Client: What is the target, and where does the binder sit?

Consultant: It is a chaperone DnaJ C-terminal domain-containing protein from a Chloroflexota bacterium, possibly just one domain of it. The site is mostly loops, with a few strand residues, and two helices of an 81-residue minibinder lie against it. All structures and changes in binding here are computed, not measured.

Client: The target sequence is MLPHPRFAAKGRDLYTPLALVDDQAALGDEVTIQSLTGGQLQLRIPPASQAGKVFRLKGKGLPPLKDGLPGDLYATLEIRIPEPISPALHDLYEGIRKARTS

The starting binder is NNNLEEAIKRAQEAVLPIIQTLIKNLKILNEIYSELKKIAKKASGKDKRRIKRILKRIGGIQEKIYPLVYKYIKLLNELSQ

Modelled complex:
């Protein structure tokens, strides 16, 4: 079951967590973010992205009252490790540990 | 309980499109407002007064919709806990 999106609003700006698994943040990826303005948004995650990094999606917040410009969507990176850890993943993580000490 | 979790999932799936629709409506009203405001700058007399009344009505509708967006976002978050 996929988690449903959560959003905080501050004025016209929207804030949502962006949960990635550790390999997505380490290697980089292109991911999809749920939009309240309609459709889905693509976001490129650079390699070695750190937890707490904020991605600004300009114009993807709430529309203004009357006229003006919409707010922005801010996606804040949260990094997760996979769960469960299969025997194959365990071996790969042992490889990572070994590479770090080389 | 499985019945509760299924009801919550259905509610989440229903609430998200409601929020998206309200925001779409706000955006459409915004576009209309901006268009009419430009026309009002060039208009005079009776036409200008008519456009200004319409602008006031559109703004009033937006002011009623906008708090609902916040309320539904809060509901979505509570369903996601």

What does the binder mutant Y33I/L76F do?

Consultant: It is predicted to be harmless. Ile33 gives up the tyrosine's packing on target Lys66 and Asp67, while Phe76 settles against target His4 and Phe7, in a region the leucine only grazes. The loss and gain may cancel, or both may be minor.

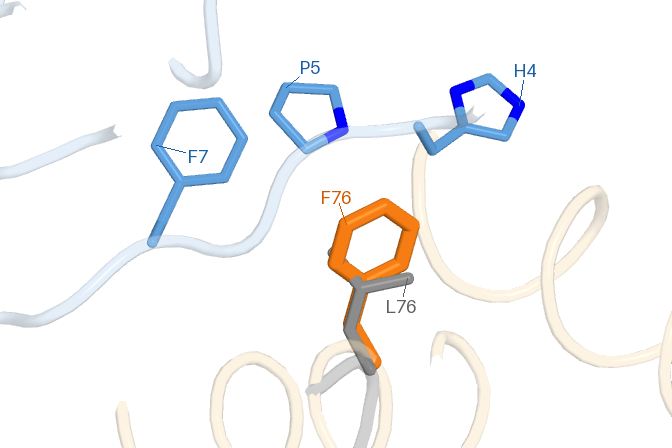
L76F is shown near target His4, Pro5 and Phe7, with the old side chain gray, the new one orange and target residues blue. Only one of the repeated predictions is pictured each time, with dashes for its possible hydrogen bonds; only those that persist from model to model count as bonds in the text.

Client: And Q12M, in the first helix?

Consultant: Predicted binding is unchanged. Methionine rests on target His4 as glutamine does, so that contact seems not to need an amide.

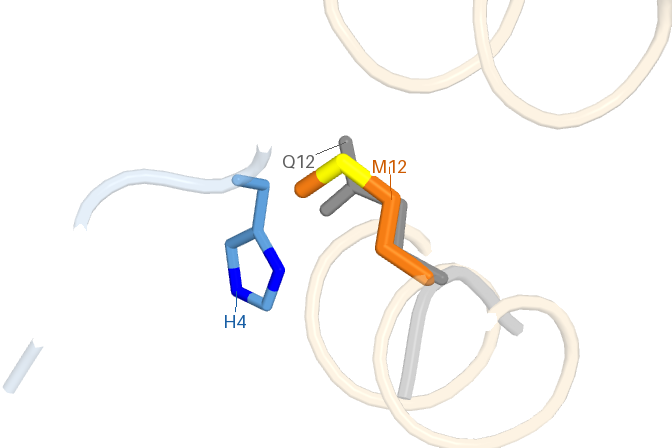
Q12M is shown beside target His4.

Client: What about I23F/I73W?

Consultant: This is a far poorer predicted binder. Ile23 originally nestles among target Leu36, Thr37, Leu62 and Pro63, and Ile73 against target Phe7 and Leu36. The mutant cannot be placed reliably, so its contacts are unknown. Large rings may crowd these spots, but neither edit can be singled out.

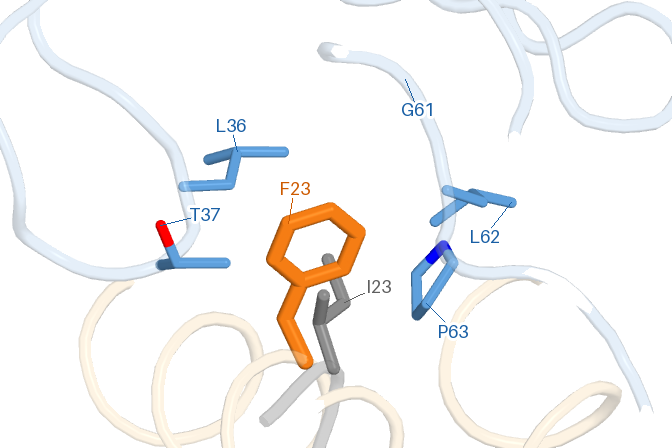
I23F is shown with target Leu36, Thr37, Leu62 and Pro63.

Client: How does E13K/I23T fare?

Consultant: The pair is predicted to be harmless. Lys13 loses the glutamate's faint touch on target His4. Thr23 leaves target Leu62 but still packs on Thr37 and Pro63, and hydrogen-bonds to the target's Leu36 backbone. Branched like isoleucine, it may offset its smaller size with that bond.

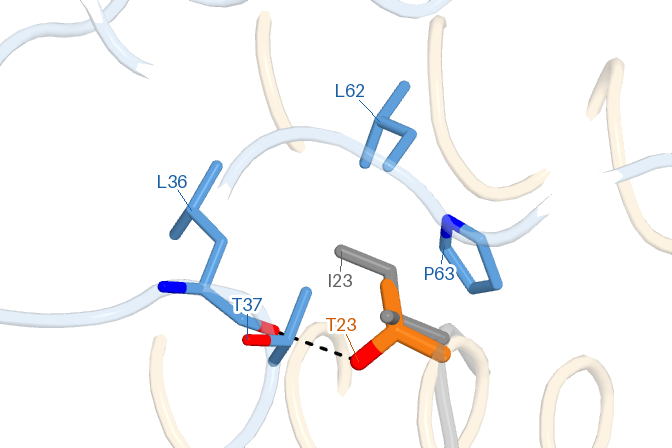
I23T is shown among target Leu36, Thr37, Leu62 and Pro63.

Client: What happens with K37P?

Consultant: The prediction hardly moves. Proline removes the salt bridge to target Asp67 and makes no lasting contact, while binder Lys27 picks up target Thr37. The bridge appears dispensable.

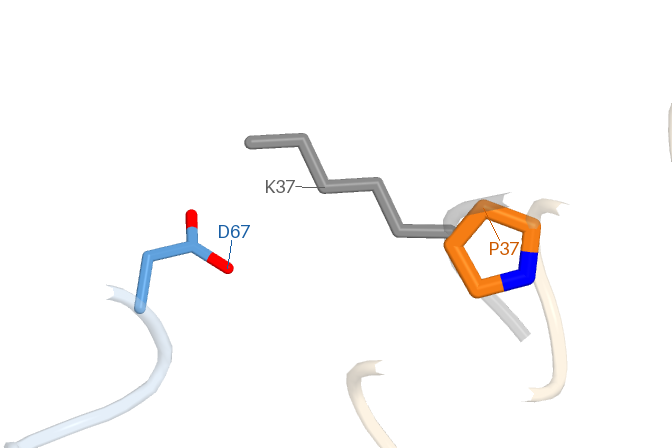
K37P is shown near target Asp67.

Client: And L16F/L76A?

Consultant: That mutant is neither a better nor a poorer predicted binder. Leu16 lies on target Pro5 and Gln34, whereas Phe16 meets target His4, Phe7 and Leu36. Ala76 drops an already marginal contact. The ring seems to exchange one set of neighbours for another.

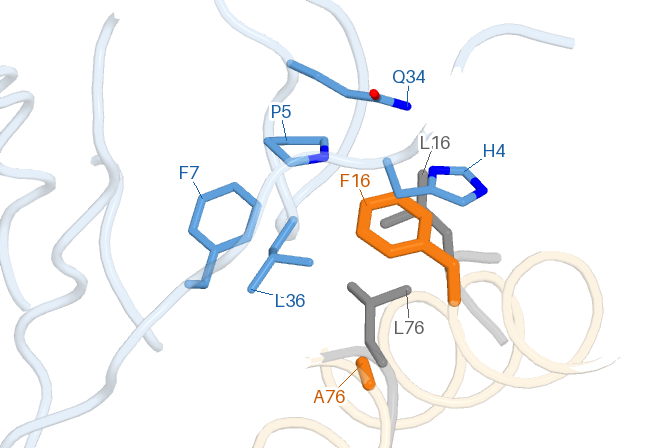
L16F/L76A is shown with target His4, Pro5, Phe7, Gln34 and Leu36.

Client: What does S80G do, at the end of the second helix?

Consultant: It is predicted to be harmless. Serine leans on target Arg6 and glycine has no stable contact, suggesting that this side chain adds little.

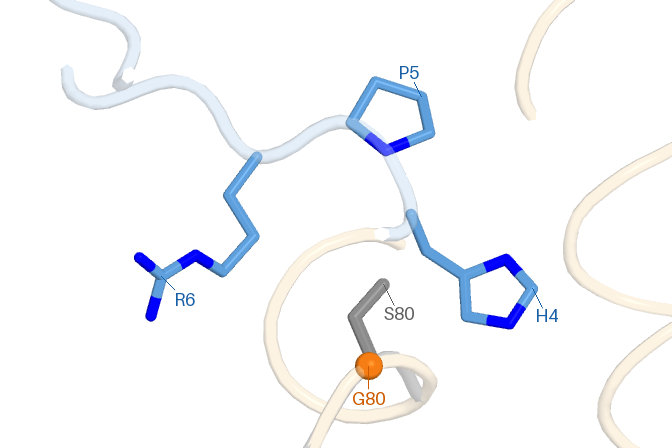
S80G is shown near target His4, Pro5 and Arg6.

Client: What about E13K alone?

Consultant: Again, predicted binding holds level. Glutamate only brushes target His4 and lysine stays clear, so the charge reversal probably falls outside the working interface.

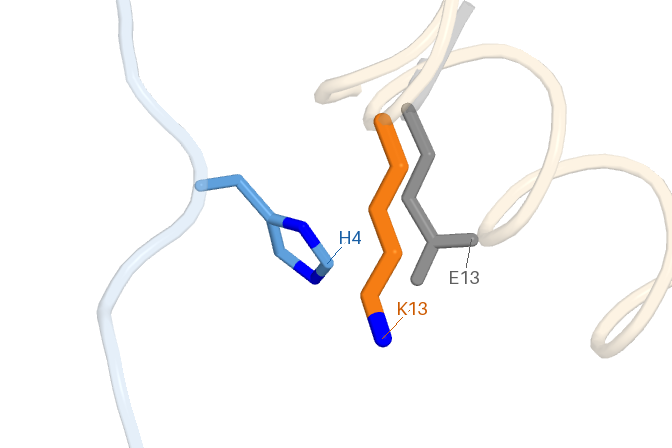
E13K is shown near target His4.

Client: And the opposite reversal, K27E?

Consultant: It is neutral in the prediction. Glutamate packs on target Pro63, which lysine scarcely reaches, and binder Leu76 closes on target Phe7, with no evident benefit.

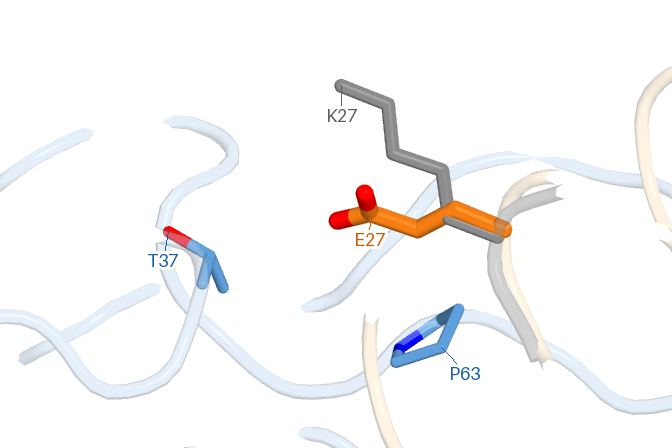
K27E is shown beside target Thr37 and Pro63.

Client: How does I73Y do?

Consultant: It is predicted to be very harmful. Tyrosine still packs on target Phe7 and Leu36, but the other helix suffers: binder Gln12 leaves target His4, and binder Gln20 loses both target Leu36 and its hydrogen bond to the Ser35 backbone. The larger side chain may wedge the partners apart, which would also fit the earlier mutant containing Trp73.

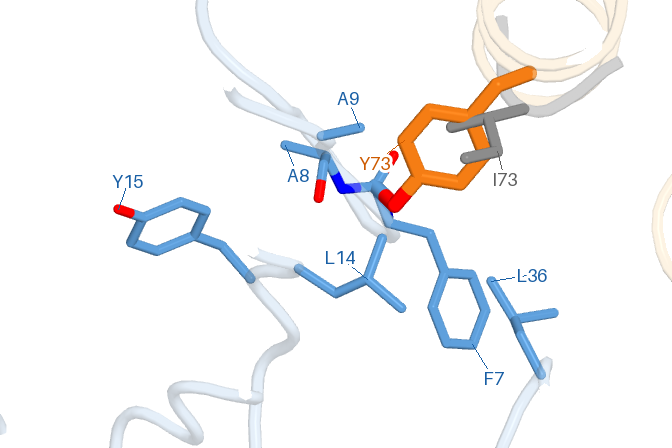
I73Y is shown with target Phe7, Ala9, Leu14 and Leu36.

Client: What about V69R/Y70G?

Consultant: That makes a much poorer predicted binder. Arg69 packs on target Leu62, which valine only skims. Gly70, however, forfeits the tyrosine's packing on target Ala9 and Leu62 and its hydrogen bond to the target's Gly11 backbone. Losing the ring is a plausible cause, though arginine beside a hydrophobic patch could contribute.

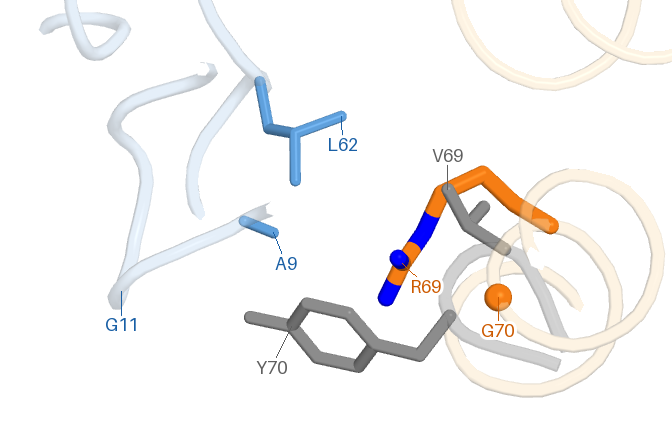
V69R/Y70G is shown with target Ala9, Gly11 and Leu62.

Client: And Y33W/K37E?

Consultant: Together they are predicted to be harmless. Tryptophan covers target Lys66 and Asp67 as tyrosine does, and Glu37 abandons the salt bridge, again suggesting that it matters little. The starting binder is still the best design so far.

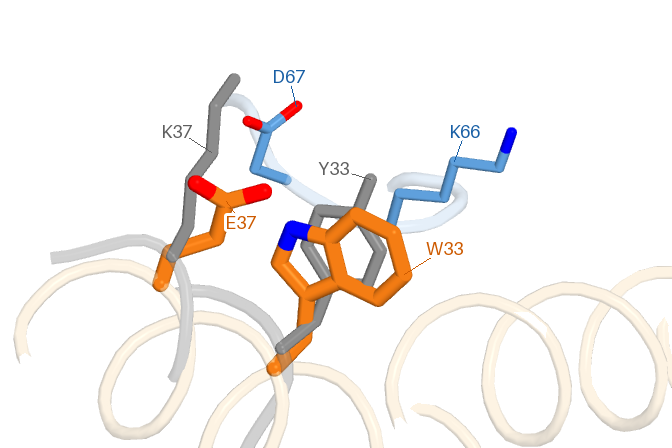
Y33W/K37E is shown beside target Lys66 and Asp67.

Client: What does G59V do?

Consultant: It is predicted to be helpful, and the mutant becomes the best design so far. Valine packs on target Lys66, which glycine hardly touches, and binder Ser34 gains contact with target Asp67. Valine may supply a nonpolar surface for the lysine's carbon chain, and replacing a flexible glycine may steady the helix.

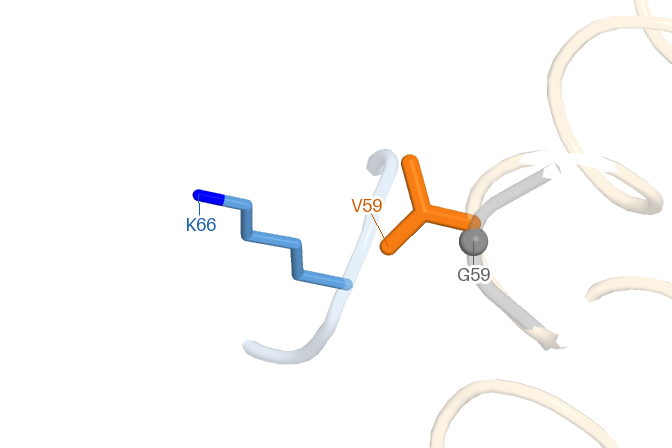
G59V is shown beside target Lys66.

Client: With Val59 kept, how does Q20N/Y33W compare?

Consultant: Predicted binding stays about the same. Gln20 bonds to the target's Ser35 backbone and packs on Leu36; the shorter asparagine moves both roles to target Thr37. Trp33 keeps target Lys66 and Asp67, though binder Ser34 and Lys37 let go of Asp67. A different backbone partner seems to serve position 20 adequately.

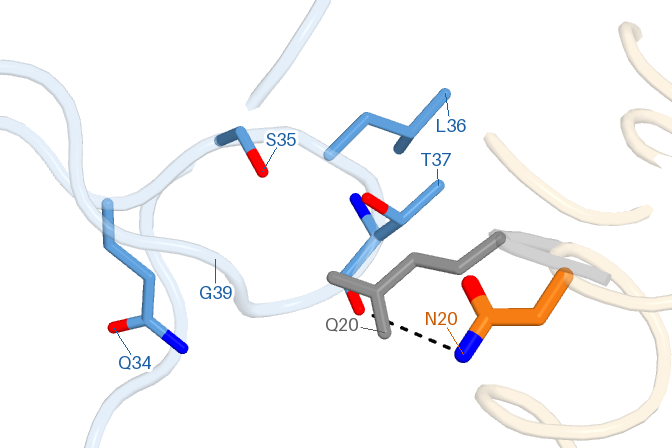
Q20N is shown with target Ser35, Leu36 and Thr37.

Client: And Q12I/E63K, on the same Val59 design?

Consultant: This is a better predicted binder, and it takes over as the best design so far. Ile12 trades the hydrogen bond that glutamine makes to target His4 in that design for packing on both His4 and Pro5. Lys63 lies on target Leu65, as glutamate does. The broader nonpolar contact may help, but so may the charge change, and neither edit appears alone.

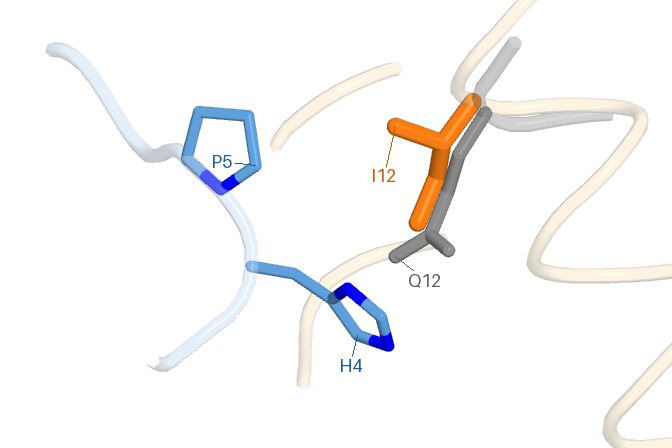
Q12I is shown against target His4 and Pro5.

Client: What does K27E/G60D add to that?

Consultant: It is predicted to be harmless but no help, so it is not kept. Lysine and glutamate at 27 both pack on target Pro63, and neither residue at 60 holds a contact.

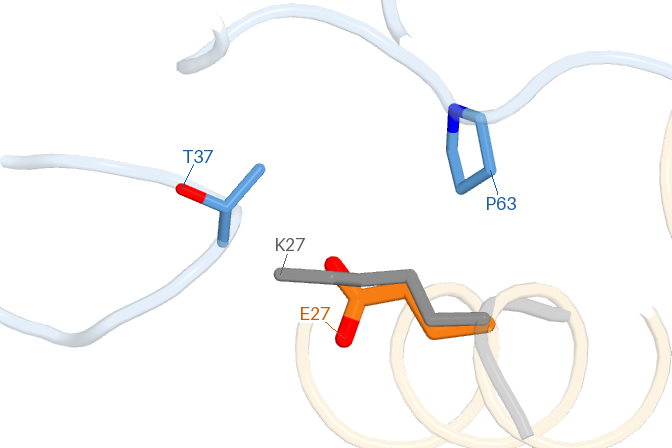
K27E is shown near target Thr37 and Pro63.

Client: How about S34N/V59D?

Consultant: The pair is predicted to be harmful. Asn34 loosens the serine's contact with target Asp67, and Asp59 only grazes target Lys66, as valine does in this background. Binder Gln62 shifts its backbone hydrogen bond from target Lys66 to Leu65, while binder Lys63 leaves Leu65 and nears the like-charged Lys66. The fit against this loop seems disturbed, by either edit or both.

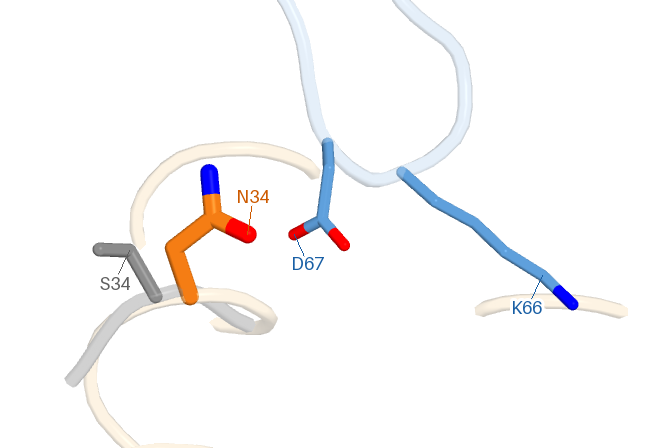
S34N is shown near target Lys66 and Asp67.

Client: Which design is best overall?

Consultant: The one carrying Q12I/G59V/E63K, a better predicted binder than the start, with a confidently modelled interface.

Its sequence is NNNLEEAIKRAIEAVLPIIQTLIKNLKILNEIYSELKKIAKKASGKDKRRIKRILKRIVGIQKKIYPLVYKYIKLLNELSQ

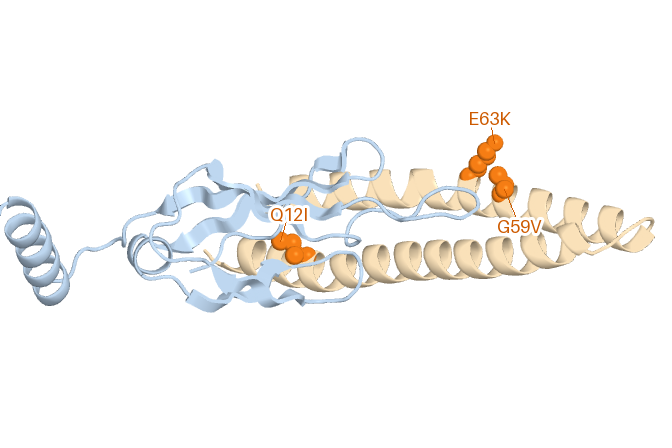
The whole final complex is shown with the target pale blue, the binder pale orange and side chains that differ from the start as orange spheres.

Client: So what does this target want from a binder?

Consultant: The predictions favor a close-fitting nonpolar centre over target Phe7, Leu36, Leu62 and Pro63, ringed by hydrogen bonds to the target's backbone. On the binder, that means compact, branched side chains at 73 and 23: isoleucine at both, with threonine tolerated at 23. Tyr70 offers packing and a backbone bond together, as does Tyr66, although no mutant probes the latter. An amide at 20 suits the backbone around target Ser35 to Thr37.

At the edges, they favor binder Val59 near target Lys66, and Ile12 on target His4 and Pro5 in combination with Lys63 on target Leu65. Binder positions 13, 27, 33, 37, 60, 76 and 80 look permissive. They argue against a large aromatic at 73, alone or with one at 23, against exchanging Tyr70 for glycine alongside Arg69, and against pairing Asn34 with Asp59.